# Minibinder variants against an MmcQ/YjbR family DNA-binding protein

The target was an MmcQ/YjbR family DNA-binding protein from Alphaproteobacteria.

Target sequence: MIRATVNAICKSMPSAELTDPWGGGHDTWKIGGKMFASIGSMGGGVAVKCATVQDALHLEDMFGWPRAPYFHRSWVFVPLDTDEAELRHRIEISLAIIRASLTAKLRGTLESNPPQ

Starting binder sequence: SREQIERLRRLTEIAMGEDGDLSDASMLFEAMAELAASPEMRRLLDEAFLIFDRLTERLEELGTPDLALIRRIKAAMRPVIERFIAEFARELQ

Predicted structure:
């Protein structure tokens, strides 16, 4: 599985925005300014959010997907050679979690909107 | 390069500026990992991440945003990250 396939999955997600905040080797996908998936400079996998740290630990136990390096403990590194349906599933779960956090953040974002 | 230094400083403000979101710190750490050419740069990266890892766990235990703790996390991490950038700039000389 190549990173272009993962990027196609992320691009298909509603309101998803591709960013490269470092300027080389990162594909960081955001919704409402918050990251839900990232392919780092080392490649080989996509970092995605789990609902809980326990969910992330379960996935590591079941599939050998380690904690995503340099991420909070609720993020797992899903190898790019993972079945495409499973990659999509994990990206959709991550998006749903991050989108739900935007509902709470939306109140703060309304305070930062430019004056009309 | 000088562009890389400027990008690191920008990432630092995205994650740790007064209005920054600590959840973006992972992108900064990944950029630092890509650039860490010396044992000292690696040590500084590991130190910054250890601060992040331990203190964000404490934020989750509280269950409520704690602005004072967030400010302390940023204050603890920023000097370490700035020393990383200084070491990187020295390596470019």

Every structure and binding outcome described here was computed, and none was measured.

## L22D and E30T

For L22D with E30T, predicted affinity was flagged as up from the starting design, the initial reference. Both positions lay in binder helix 2. Leu22 had made no consistent contact, whereas Asp22 formed a salt bridge with target Lys49, lay against His72 and hydrogen-bonded to Ser74 and Trp75. Binder Thr30 rested on target Phe71, replacing a hydrogen bond from Glu30 to target His26. The binder also shifted, bringing its Arg7 onto target Pro21 and parting its Asp24 from target Lys30. Neither mutation could be credited alone, and both were carried forward in the new reference.

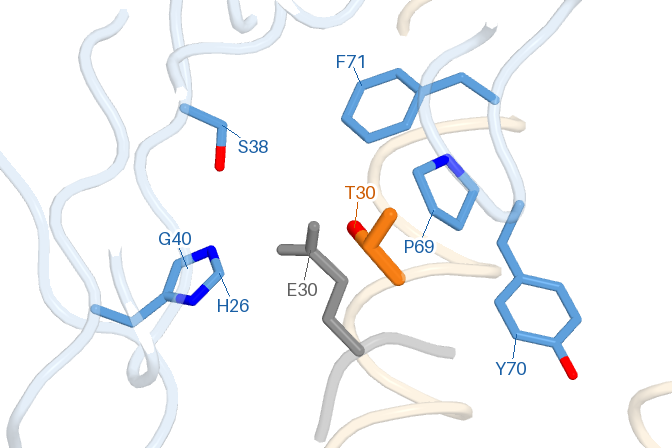
E30T with target His26, Tyr70 and Phe71, showing the old side chain in gray, the new one in orange and target residues in blue. Only one of the repeated predictions is pictured each time, with dashes for its possible hydrogen bonds; the description keeps to bonds found in a majority of the models.

## D21Q and E34Q

Relative to the reference, D21Q and E34Q made the predicted interaction neither stronger nor weaker. In a binder loop, Gln21 gave up the aspartate's salt bridge to target Lys34 but stayed against that lysine and hydrogen-bonded to Ser101. In helix 2, Gln34 largely withdrew from target Trp22 and His26. New contacts may have offset the losses. Neither mutation was kept.

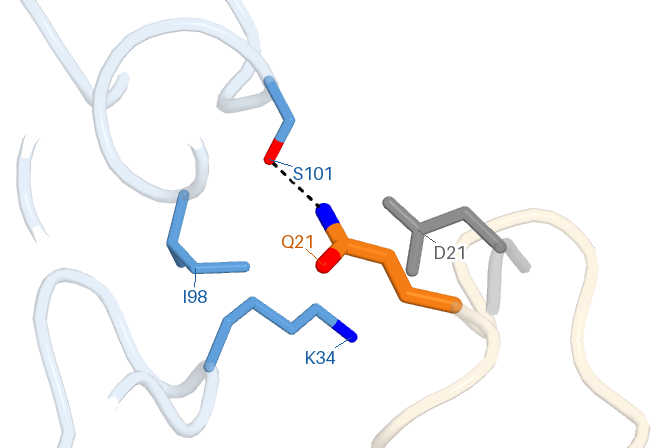
D21Q with target Lys34, Ile98 and Ser101.

## S23D and E60D

With S23D and E60D in place, predicted binding stayed level. Ser23 in binder helix 2 had hydrogen-bonded to the backbone of target Met35. Asp23 instead engaged target Lys49 and Trp75, but binder Asp22 lost its bonds to those same partners, suggesting a handover with little net gain. In helix 3, the shorter Asp60 scarcely reached target Val53. The reference was unchanged.

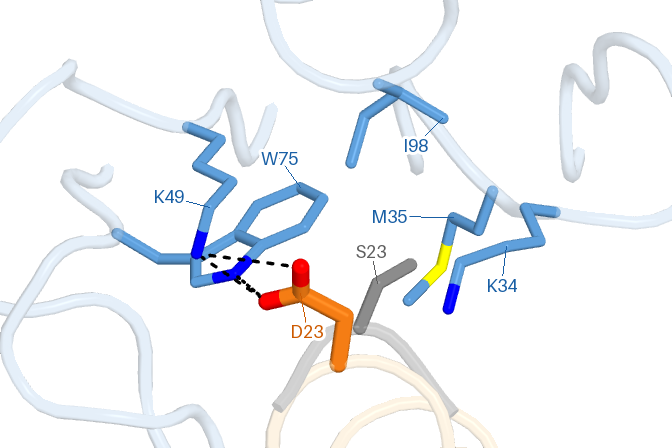
S23D with target Met35, Lys49 and Trp75.

## E57R and P79E

The affinity prediction for E57R with P79E came out flat. In binder helix 3, Arg57 still lay against target Arg73, but a salt bridge gave way to a positive charge near both Arg67 and Arg73. Target Arg73 also lost its bridge to binder Asp53 and paired with binder Glu60, which may have compensated. Position 79, in helix 4, made no lasting contact in either form. The pair was not retained.

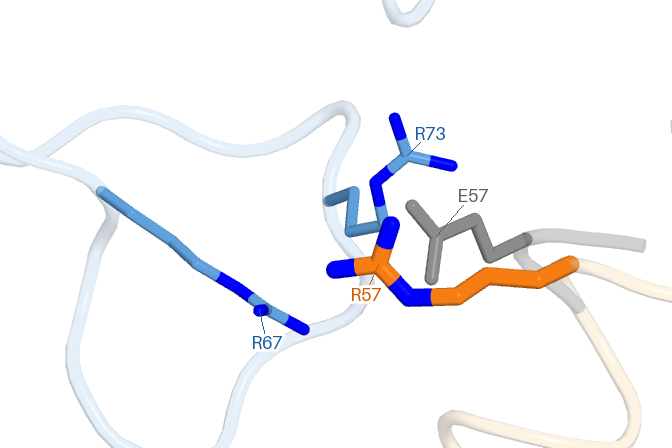
E57R with target Arg67 and Arg73.

## R7T and F29L

Compared with the reference, R7T and F29L left the modelled interaction about as strong. Arg7 in binder helix 1 had touched target Pro21 and hydrogen-bonded to its backbone, while Thr7 leaned on the neighboring Trp22. In helix 2, Leu29 only grazed target Tyr70, where the phenylalanine had packed. Neither original side chain appeared essential, and the reference stood.

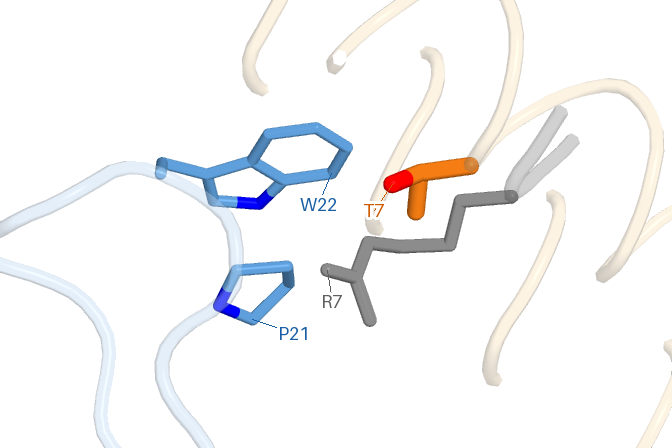
R7T with target Pro21 and Trp22.

## S23M

With S23M in place, predicted binding fell. Binder Met23 reached target Ile98 but lacked the hydroxyl that had bonded to the Met35 backbone. Binder Asp22 also lost its hydrogen bond to target Trp75, and binder Glu60 left target Val53. A long nonpolar side chain seemed a poor exchange at a position with polar partners close by. Ser23 was retained.

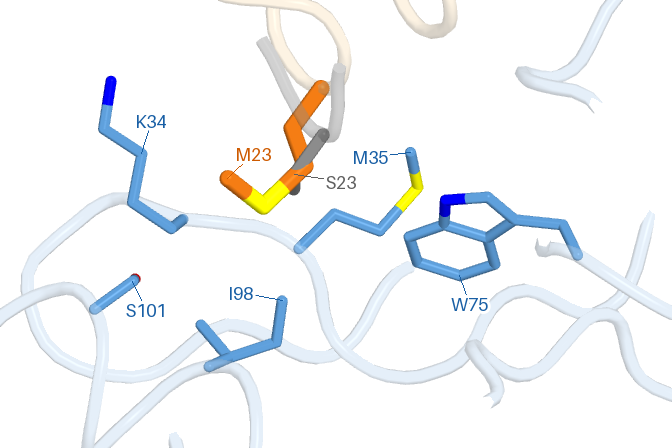
S23M with target Met35, Trp75 and Ile98.

## R7L and F49R

For R7L with F49R, predicted affinity was flagged as down. Binder Leu7 lost the hydrogen bond to the target Pro21 backbone and made only faint contact with that loop. In helix 3, Phe49 had nestled against target Arg67, Tyr70 and Phe71. Arg49 kept only Tyr70 and put a like charge beside Arg67. Repulsion was a plausible cause, though it could not be separated from the change in helix 1. Both mutations were dropped.

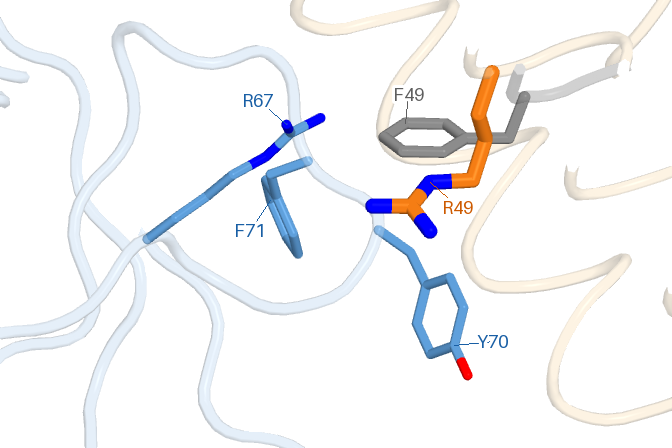
F49R with target Arg67, Tyr70 and Phe71.

## L45F and D53N

Relative to the reference, L45F and D53N in binder helix 3 made the predicted interaction weaker. Phe45 sat against target Tyr70 as the leucine had. Asn53, similar in size to aspartate but neutral, lost the salt bridges to target Arg67 and Arg73. The missing charge was the more obvious explanation, although the bulkier Phe45 may have contributed, and binder Asp46 also lost its hydrogen bond to target Tyr70. The variant was set aside.

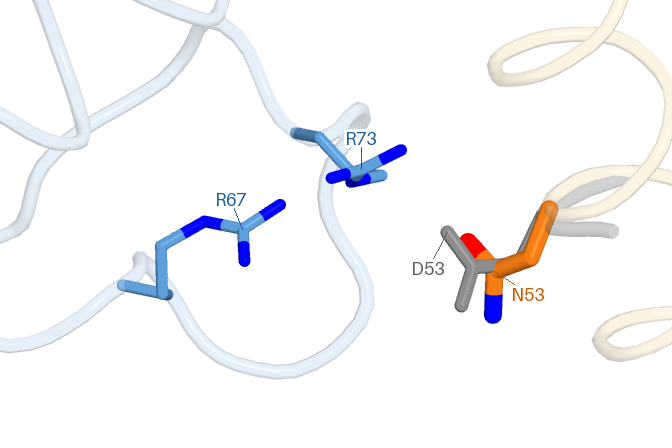
D53N with target Arg67 and Arg73.

## F49L

With F49L in place, computed binding held level. Binder Leu49 stayed on target Tyr70 but no longer reached Arg67 or Phe71. The aromatic ring therefore seemed dispensable when a smaller hydrophobic residue took its place. This also suggested that lost packing at position 49 did not by itself explain the result for R7L with F49R. The reference kept Phe49.

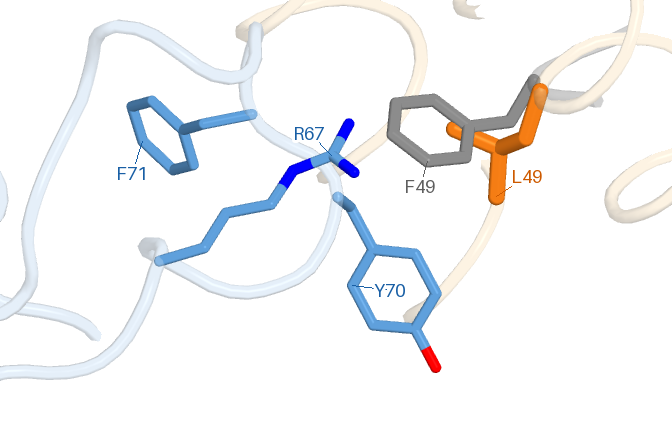
F49L with target Arg67, Tyr70 and Phe71.

## D22K and D53E

The affinity prediction for D22K with D53E went down. Binder Lys22 only brushed target His72 and lost the aspartate's bonds to Lys49, Ser74 and Trp75, as might be expected when a lysine's acidic partner turns positive. Binder Glu53 still bridged to target Arg67 but not to Arg73, and binder Arg7 came away from target Pro21. Either mutation could have been responsible, and neither was kept.

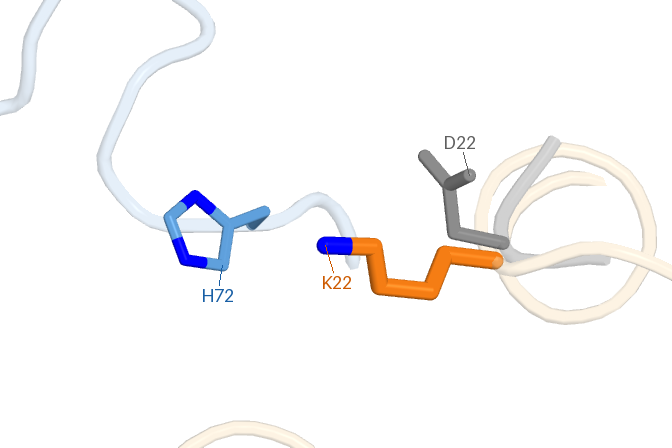
D22K with target His72, with the old binder laid onto the new pose.

## D24W and L45V

Against the reference, D24W and L45V weakened the modelled interaction. In binder helix 2, Trp24 lay on target Pro21 and Lys30 at the cost of a salt bridge to Lys34. In helix 3, the shorter Val45 hardly reached target Tyr70. The bridge from binder Asp22 to target Lys49 also disappeared. The new aromatic contact apparently did not make up for these combined losses, and the reference stayed as it was.

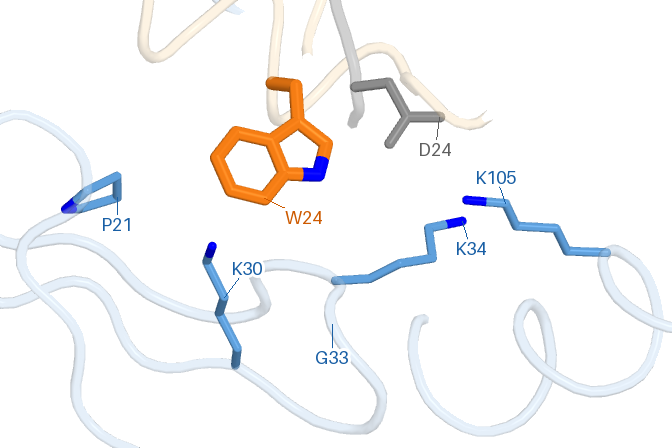
D24W with target Pro21, Lys30 and Lys34.

## A31G and F49W

With A31G and F49W in place, predicted binding stayed level. Removing the methyl group at position 31 in binder helix 2 left little contact there with target Trp22, while Gln4, Leu8 and Leu11 of binder helix 1 gained contacts with that residue. Binder Trp49 covered target Arg67, Tyr70 and Phe71 just as phenylalanine had, so the larger ring found no new partner. This variant was not adopted.

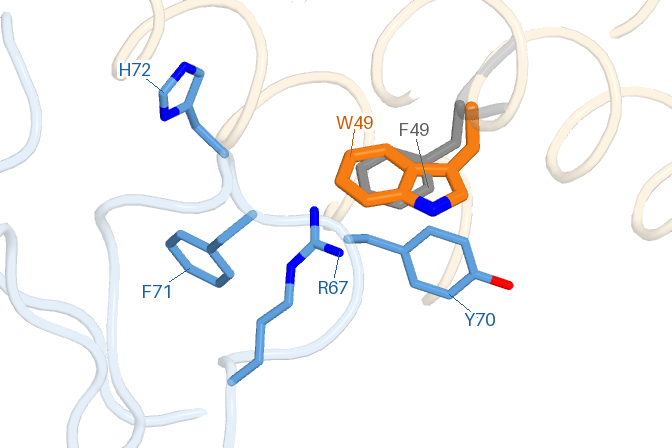
F49W with target Arg67, Tyr70, Phe71 and His72.

## F29I

For F29I, predicted affinity registered as flat. Binder Ile29 preserved the contact with target Tyr70. Together with the earlier Leu29 variant, this suggested that the position accepted aliphatic side chains about as well as an aromatic one. Phe29 remained in the reference.

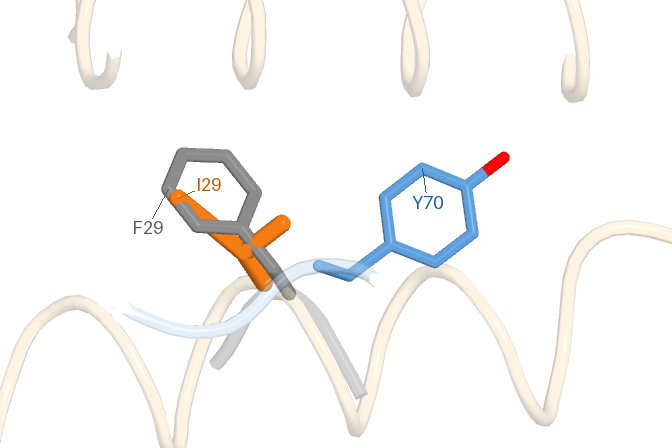
F29I with target Tyr70.

## S23E and E57R

Relative to the reference, S23E and E57R neither strengthened nor weakened the predicted interaction. Binder Glu23 touched target Ile98 and took over the bonds to Lys49 and Trp75 from binder Asp22. Binder Arg57 again sat near target Arg67 and Arg73, and Arg73 again switched from binder Asp53 to Glu60. Exchanges of partners at both sites may explain why so little changed. Neither mutation was carried forward.

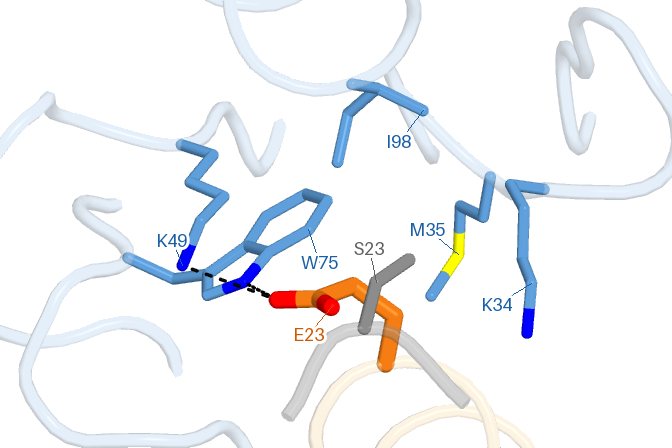
S23E with target Lys49, Trp75 and Ile98.

## M27E

With M27E in place, predicted binding rose. Met27 in binder helix 2 had rested against target Lys30 and Met35. Glu27 kept the Met35 contact and formed a salt bridge with Lys30. Glutamate probably suited the site because its methylene groups could still pack while its carboxylate met the lysine's charge. In helix 1, binder Gln4 replaced Arg7 in bonding to the target Pro21 backbone. This variant became the reference.

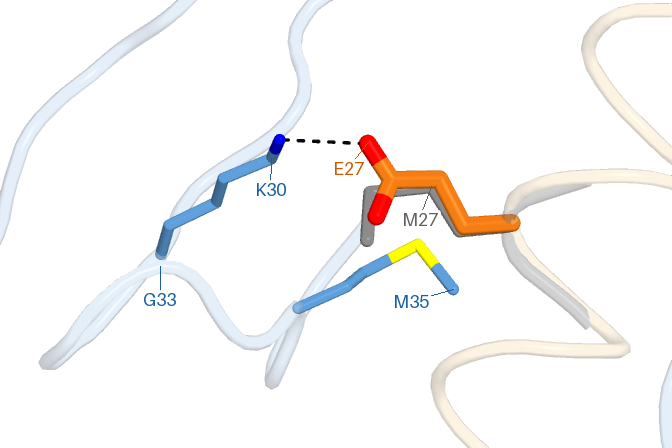
M27E with target Lys30, Gly33 and Met35.

## R7E and S23D

The affinity prediction for R7E with S23D went up. Binder Glu7 lay on target Pro21 and Trp22 as the arginine had. Binder Asp23 exchanged the serine's hydrogen bond to target Met35 for a salt bridge to Lys49, a hydrogen bond to Trp75 and contact with Ile98. Binder Asp22 released target Lys49 and Trp75 and hydrogen-bonded to His72. Elsewhere, binder Leu11 met target Trp22, and binder Arg10 came near the like-charged target Lys30.

S23D had made no clear difference alongside E60D, so the gain could have depended on R7E, on the presence of Glu27 or on keeping Glu60. Both mutations entered the reference.

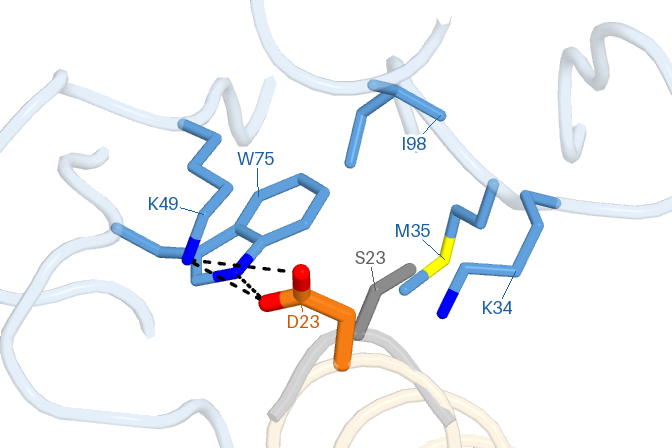
S23D with target Met35, Lys49, Trp75 and Ile98.

## D22S and A31M

Compared with the reference, D22S and A31M left the predicted strength of the interaction about the same. Binder Ser22 remained against target His72 without the hydrogen bond, and binder Met31 touched target Trp22 as alanine had. With binder Asp23 now paired to target Lys49, a charge at position 22 seemed unnecessary. The reference did not change.

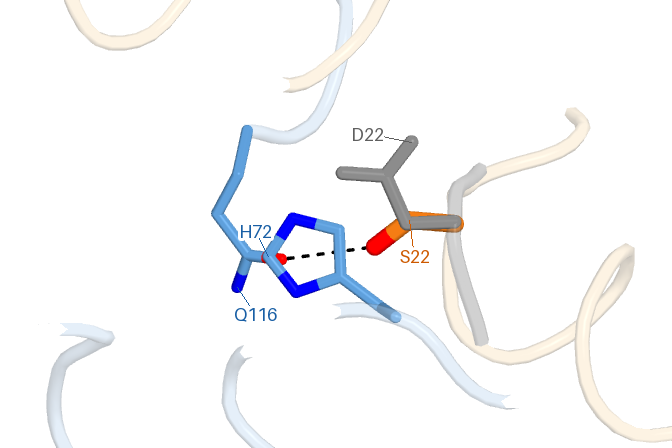
D22S with target His72 and Gln116.

## A31G

With A31G alone in place, predicted binding rose. Binder Gly31 lost most of the alanine's contact with target Trp22, binder Gln4 stopped packing there too, and binder Phe49 gained contact with target Arg67. These contacts did not explain the improvement. The same mutation had been neutral with F49W on an earlier reference, so its benefit may have depended on context. A31G was kept.

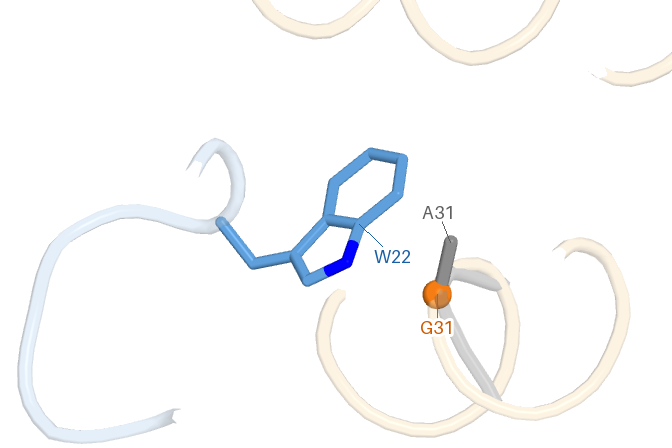
A31G with target Trp22.

## R7E, L22D, S23D, M27E, E30T and A31G together

The best design overall carried these six mutations. It was predicted to bind far better than the starting design, and its interface was modelled with confidence.

Final binder sequence: SREQIEELRRLTEIAMGEDGDDDDASELFTGMAELAASPEMRRLLDEAFLIFDRLTERLEELGTPDLALIRRIKAAMRPVIERFIAEFARELQ

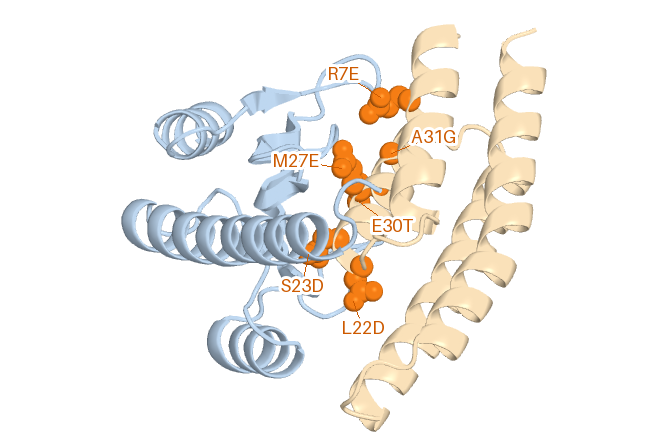
The whole final complex, with the target in pale blue, the binder in pale orange and the side chains that differ from the start as orange spheres.

## What the predictions favored

The predictions favored an acidic binder surface facing the target's lysines and arginines. In and just before helix 2, binder Glu27 paired with target Lys30, binder Asp23 with target Lys49, and binder Asp21 and Asp24 with target Lys34 and Lys105. Glu27 had the clearest support because it was tested alone. Target Lys49 could be served by an acid at either position 22 or 23. In helix 3, binder Asp53 bridged target Arg67 and Arg73, and both variants that replaced it fared worse, though each carried a second mutation. The binder's charges at 21, 34 and 57 appeared more negotiable.

Hydrophobic side chains covered the target's aromatic loops. Binder Phe29, Ala33, Leu45 and Phe49 gathered around target Tyr70, with the small Thr30 against both Tyr70 and Phe71. Positions 29 and 49 tolerated other hydrophobic residues. Binder Leu8, Leu11 and Leu35 met target Trp22, and glycine was preferred at nearby position 31 in the final background, for unclear reasons.

The predictions disfavored methionine at binder position 23. On the weaker evidence of paired mutations, they also argued against a positive charge at 22 or 49, against replacing Asp53, and against tryptophan at 24 combined with a shorter side chain at 45.